Minibinder variants against a Corynebacterium YbjN domain-containing protein

The target was a YbjN domain-containing protein from Corynebacterium.

Target sequence: MTHPETHPPTRKNDLDRVREFFRANHYQFNETDSEYSLITAFSGITFEIRYTEPNIALVSTVAVDAITGDRFENVLEWVERYNNAHAFPSTVALKDDKRDLTAFGATYVLPGLWQYTDEQFADWMGSGIHGIVDAVTTYLEESSPEALAQLRQPAP

Starting minibinder sequence: MKFILSQFRFPIKHLEDPKKKKKYQDALDKLEKLLKELAEDGDTDDELFAKMMSIGEIGKIASKLFTFLFEFFIYHFYYDR

Predicted structure:
Amino acid sequence: MTHPETHPPTRKNDLDRVREFFRANHYQFNETDSEYSLITAFSGITFEIRYTEPNIALVSTVAVDAITGDRFENVLEWVERYNNAHAFPSTVALKDDKRDLTAFGATYVLPGLWQYTDEQFADWMGSGIHGIVDAVTTYLEESSPEALAQLRQPAP
Amino acid sequence: MKFILSQFRFPIKHLEDPKKKKKYQDALDKLEKLLKELAEDGDTDDELFAKMMSIGEIGKIASKLFTFLFEFFIYHFYYDR
Repeated sequence: MTHPETHPPTRKNDLDRVREFFRANHYQFNETDSEYSLITAFSGITFEIRYTEPNIALVSTVAVDAITGDRFENVLEWVERYNNAHAFPSTVALKDDKRDLTAFGATYVLPGLWQYTDEQFADWMGSGIHGIVDAVTTYLEESSPEALAQLRQPAP
Repeated sequence: MKFILSQFRFPIKHLEDPKKKKKYQDALDKLEKLLKELAEDGDTDDELFAKMMSIGEIGKIASKLFTFLFEFFIYHFYYDR
């Protein structure tokens, strides 16, 4: 049974709800040239928050010097194991042939479902952020001890 | 914050245009200097990030670097590919 198309009109877009959440918690973020994306960071890890109706996606992408383009298959194998072992976030291997690099992405999609309370929304955002931080940390632990050390160092 | 700075540094070193490369490297060097002056003992990365984004001059430099990072990783991998 498909879910009925009976949800209230969104605010101007559902990213406004993210802005409200961040402002209420005093989290800093940047606007982009798109009204449908924000940039922020948590636990030393950068995030893009994107709205594509009806979903909000949390995305983090990282790259390190040691993981060049020829390592793509190794990263893909890691990603496949991680995704099979964890319900969220989704992880991806990203190859850039032009720049001879392999990047790692972690994504978490929040369905634009109806009638979330502010508390439910905060719980989903927190779970997504925490899950992505854990995925990136685990990836770095196995793939780049130098990058992990940088992540775990105190603020400068 | 050191990891965030490394993520800014990574795309800069992949720039082919030496004028652009110098522009962004100078911006990153300035940000690192300002962050060392801004940081207090015991600051978490989240606390220092909040300070960085809330101070006009520092926040402007950081925003420029975030925009560049966005174009290098996020925009090209997730929007235009």

All structures and binding outcomes here were predictions, with no laboratory measurement behind them.

With D45H and F77V, the predicted binding outlook was strongly negative. Binder F77, in the fourth helix, had rested against target L94, D96 and A103, while binder D45, in the third, only grazed the target around G44 and its C-terminal tail. The variant could not be placed reliably. Valine may have been too short to cover the ring's patch, but the two replacements could not be judged separately. The starting design remained the running best.

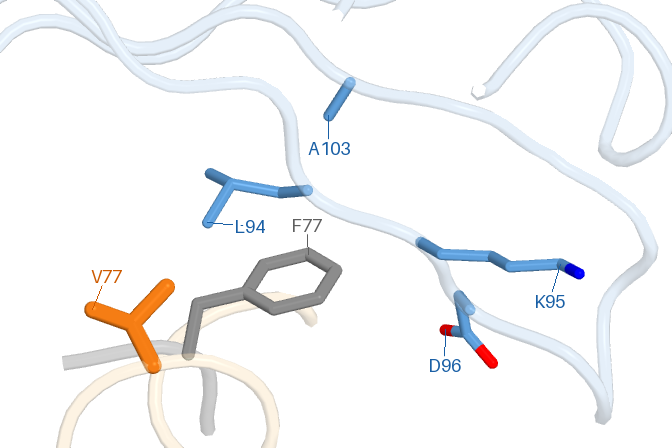
F77V laid onto the earlier pose, with the old side chain in gray, the new one in orange, and target L94, K95, D96 and A103 in blue. Each close-up shows one of several predicted models, with close polar atoms joined by dashes; the text counts only contacts that most of the models share.

Following F49H and S63Q, the binder was predicted to bind more weakly. Binder F49, in the third helix, had lain against target Q28, T40 and A41, and binder S63, in the fourth, had hydrogen-bonded to target N30. No dependable complex emerged, and the pair was dropped. A more polar ring at 49 could have weakened the packing, or the longer glutamine could have overshot its partner.

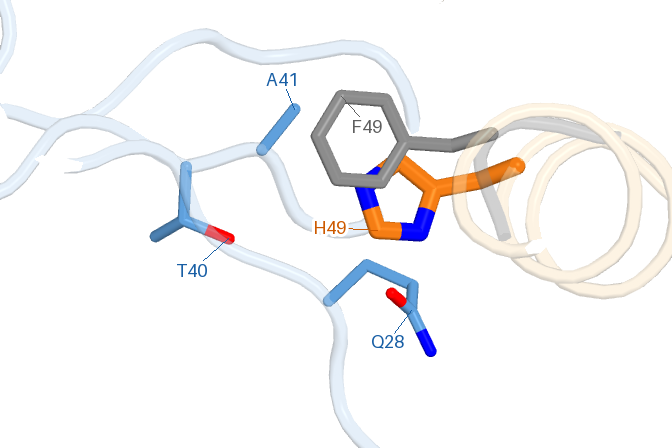
F49H laid onto the earlier pose, with target Q28, T40 and A41.

The I4S and F73N variant was expected to bind far less avidly than the running best. Binder I4, in the first helix, had met target G44 and T46, and binder F73, in the fourth, had covered target T61 and A63. Both replacements put smaller, polar groups where hydrophobic ones had been, probably giving up buried surface. The variant's position on the target was uncertain, and it was set aside.

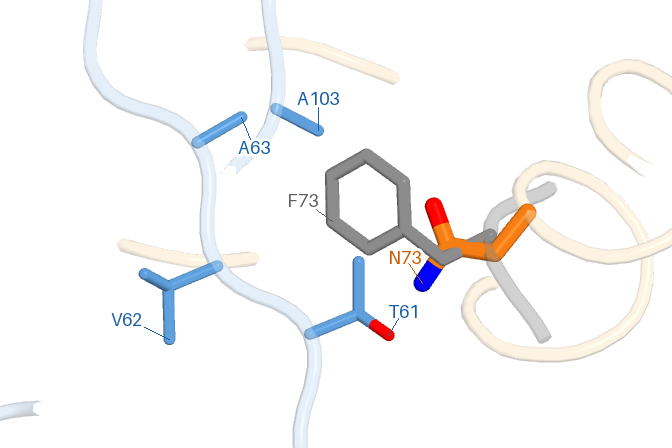
F73N laid onto the earlier pose, with target T61, V62, A63 and A103.

The F10R variant's predicted affinity sank below that of the running best. Binder F10, in the first helix, had sat against target A63, V64, D65 and L101. Arginine might in principle have paired with that aspartate, but no trustworthy pose was found. The largely nonpolar patch seemed to suit a ring better than a flexible, charged chain, and F10 stayed.

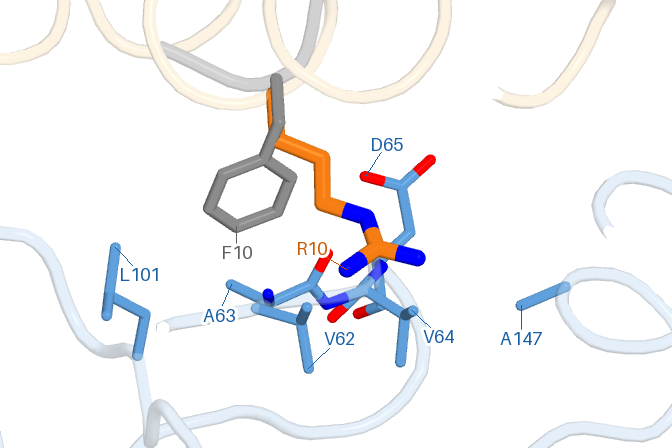
F10R laid onto the earlier pose, with target residues including A63, V64, D65 and L101.

For L48A with F72L, the computed outlook was very unfavorable. Binder L48, in the third helix, had touched A155 and P156 at the target's C-terminus, and binder F72, in the fourth, had leaned on target R99 and L101. Both side chains stayed hydrophobic but shrank, which may have left gaps. The variant had no well-defined pose and was not kept.

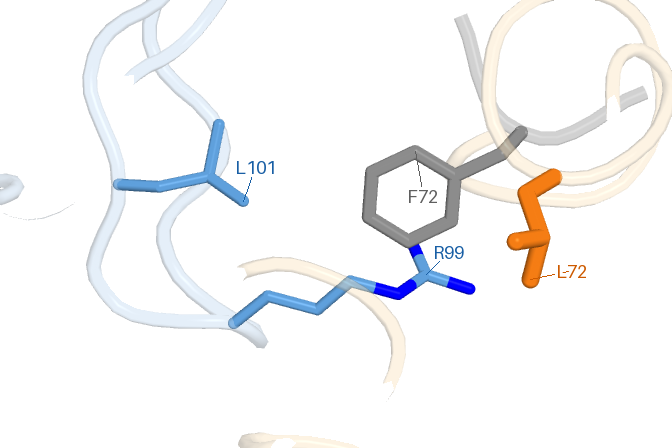
F72L from the double variant laid onto the earlier pose, with target R99 and L101.

Following F72L alone, the binder was predicted to bind much more weakly, again without a reliable pose. This replacement was therefore enough for a large loss, leaving the effect of L48A unknown. Leucine lacks the broad aromatic face that had met target R99 and L101, and that shape may have mattered to the contact or to the binder's own packing. F72 was retained.

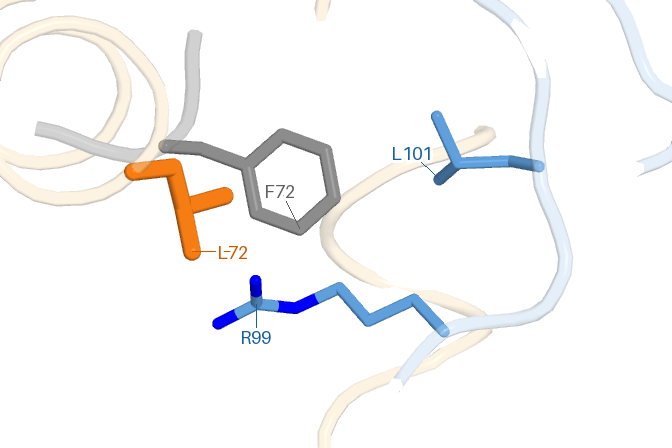
F72L alone laid onto the earlier pose, with target R99 and L101.

The S6K and T44S variant was expected to bind less avidly than the running best. Binder S6, in the first helix, had only brushed target Q150, and binder T44, in a loop, had been just as marginal to target A155. Such light contacts did not explain the loss or the uncertain placement, and neither replacement was carried forward.

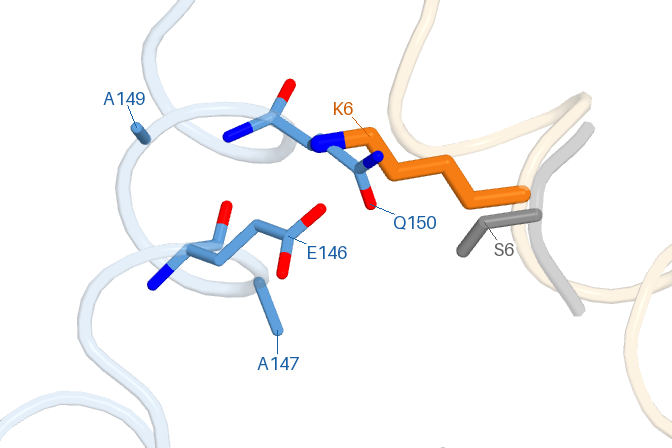
S6K laid onto the earlier pose, with target E146, A147, A149 and Q150.

The R81E variant's predicted affinity rose far above that of the running best. Neither arginine nor glutamate at the binder's C-terminus made a lasting target contact, but the interface shifted elsewhere. Binder H76 gained a hydrogen bond to target R99, and binder F73 and F77 reached target V62 and K95, respectively. Binder H14 and F72 lost their packing against target R99, and binder L69 left target T46. The charge reversal may have suited the basic target residues K98 and R99 from a distance, though no direct contact established this. R81E became the running best.

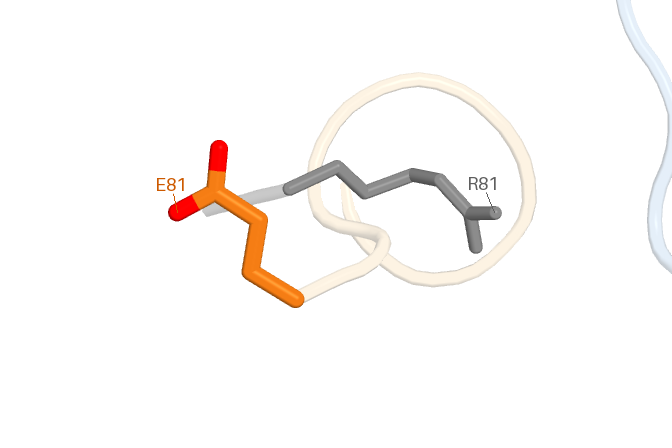
R81E, with the old binder laid onto the new pose and no target residue close enough to be drawn.

With L35Y and F66L, the predicted outlook was sharply negative. Binder L35, in the second helix, had only skimmed target P156, whereas binder F66, in the fourth, had pressed against I39 and T46 on the target's strands. The variant found no convincing pose and was dropped. Leucine may have underfilled the space at 66, although the bulkier tyrosine at 35 could also have disturbed the fit.

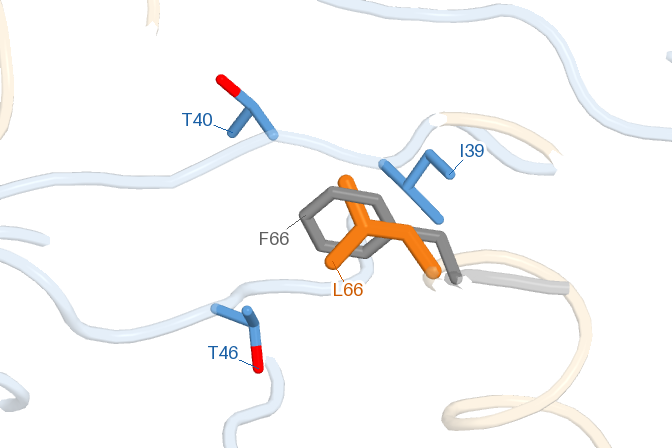
F66L with target I39, T40 and T46.

Following F72I and F73K, the binder was predicted to bind much more weakly. In the running best, binder F72 only grazed target L101, while binder F73 covered target T61, V62 and A63. Lysine brought a charge to a mostly nonpolar patch, and β-branched isoleucine is less suited to a helix, so either could have contributed. No reliable complex formed, and both phenylalanines stayed.

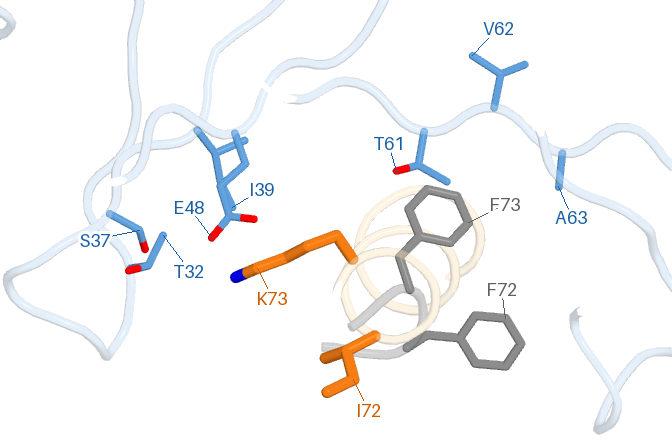
F73K and F72I with target residues including I39, E48, T61, V62 and A63.

The H14L variant was expected to bind far less avidly than the running best. In the binder's first helix, histidine had lain against target L101, whereas leucine met target R99 instead. Binder F72, I74 and Y78 picked up target R99, E48 and V59, respectively, while binder F70, F73 and F77 lost target T46, V62 and T102. The histidine may have helped seat the binder in a way that extra hydrophobicity could not replace. H14 was kept.

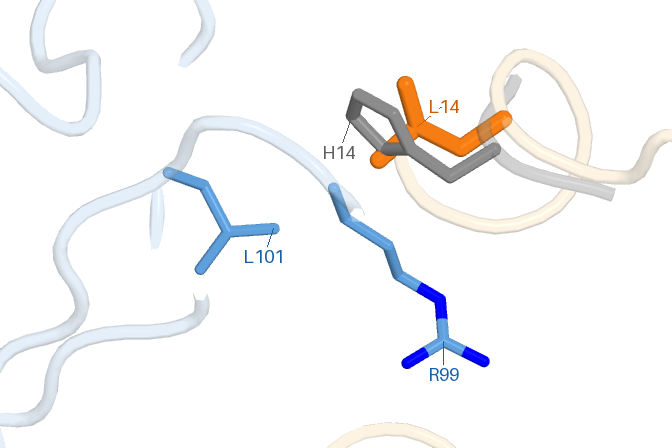
H14L with target R99 and L101.

The A50N variant's predicted affinity stayed about level with the running best. Alanine, in the binder's third helix, had scarcely reached target Q28, and the longer asparagine settled against it. This contact, probably at the exposed rim, brought no evident benefit, and the replacement was not adopted.

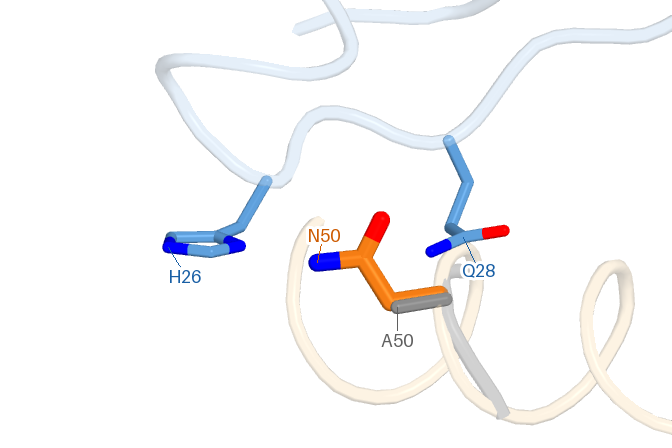
A50N with target H26 and Q28.

For H14R with M53N, the computed outlook was very poor. Binder H14 had rested on target L101, and binder M53, in the third helix, had stretched across target Q28 and N30. Arginine risked repulsion from target R99, and asparagine lacked methionine's nonpolar reach. The variant could not be placed with confidence, so both explanations remained tentative, and the running best stood.

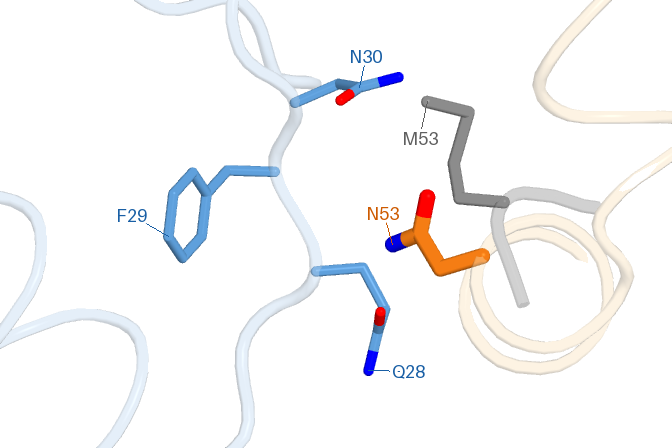
M53N laid onto the earlier pose, with target Q28, F29 and N30.

Following D45N and S63T, the binder was predicted to bind much more strongly. Binder D45 had packed against target G44; asparagine also reached target S43 and P154 and hydrogen-bonded to the backbone of target L151. An amide can donate a hydrogen to a backbone carbonyl, which a charged aspartate cannot. Binder T63 kept serine's hydrogen bond to target N30 and added packing against it, plausibly through its extra methyl group.

Elsewhere, binder M1 formed backbone-to-backbone hydrogen bonds with target Q153 and P154, and binder K2 traded its earlier bond to Q153 for one between backbones. Binder H76 lost a hydrogen bond to target D96. The target's tail appeared better secured, though neither replacement could be credited alone. Both joined R81E in the running best.

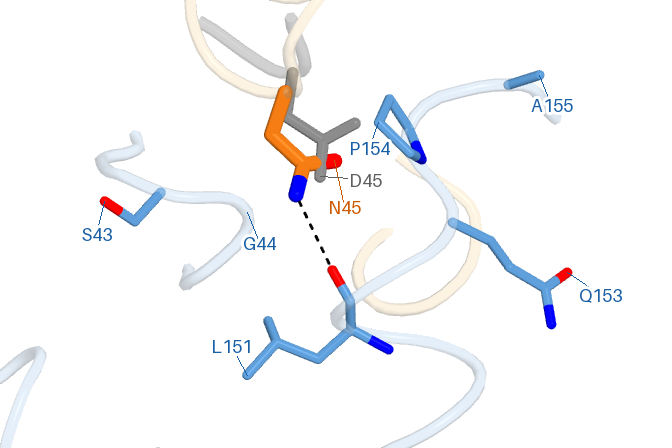
D45N with target S43, G44, L151, Q153, P154 and A155.

The D43L and A50N variant was expected to bind about as well as the running best. Binder loop position 43 only brushed target P154, whether it held aspartate or leucine. Binder N50 lay against target Q28, as alanine scarcely had, and hydrogen-bonded to its backbone, while binder H76 regained its bond to target D96. These bonds may only have replaced ones to water, and neither replacement was retained.

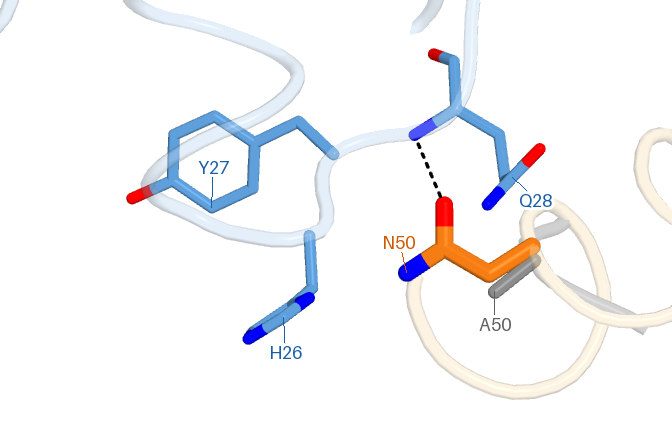
A50N with target H26, Y27 and Q28.

The T44D variant's predicted affinity fell below that of the running best. Threonine and aspartate at this binder loop position both made only glancing contact with target P154, so the contacts did not account for the drop. A negative charge between binder D43 and D46 may have unsettled the loop, and T44 stayed.

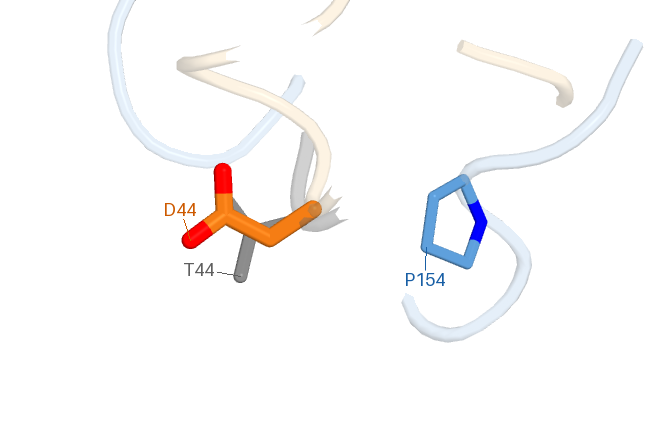
T44D with target P154.

The best design overall carried D45N, S63T and R81E. It had a confidently modelled interface and was predicted to bind far better than the starting design.

Final sequence: MKFILSQFRFPIKHLEDPKKKKKYQDALDKLEKLLKELAEDGDTNDELFAKMMSIGEIGKIATKLFTFLFEFFIYHFYYDE

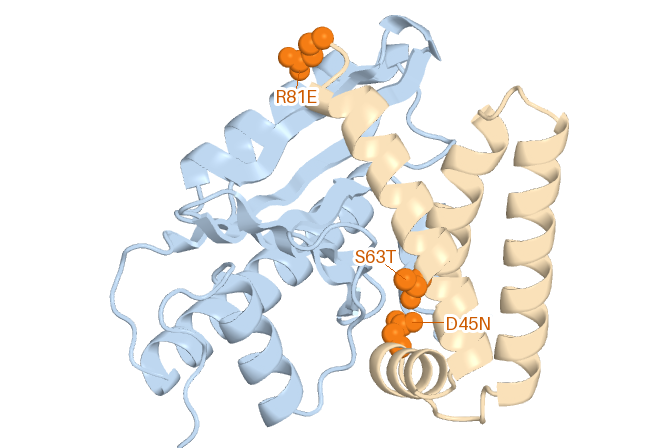
The final complex, with the target in pale blue, the binder in pale orange, and side chains that differ from the start as orange spheres.

The predictions favored broad aromatic coverage of this target's strands and neighboring loops. Binder F66 and F70 covered target I39 and T46, binder F73 covered target T61 to A63, and binder F77 and Y78 met the surface around target L94. Binder F49 lay over target Q28, T40 and A41, binder F10 over target A63, V64 and L101, and binder F3, never varied, against target V62, L140, A147 and L151. Single replacements supported keeping binder F10, H14 and F72, the last despite its limited direct contact. Evidence for F49, F66, F73 and F77 came only from paired replacements.

Around that core, the predictions favored compact, neutral polar side chains: binder N45 toward the backbone of target L151 together with binder T63 at target N30. They also preferred glutamate to arginine at binder position 81, beside binder D80, which formed a salt bridge with target K98. They argued against making the interface rings smaller, more polar or charged, and against leucine at binder position 14 or aspartate at 44. Extra contact with target Q28 from binder position 50 brought no predicted gain.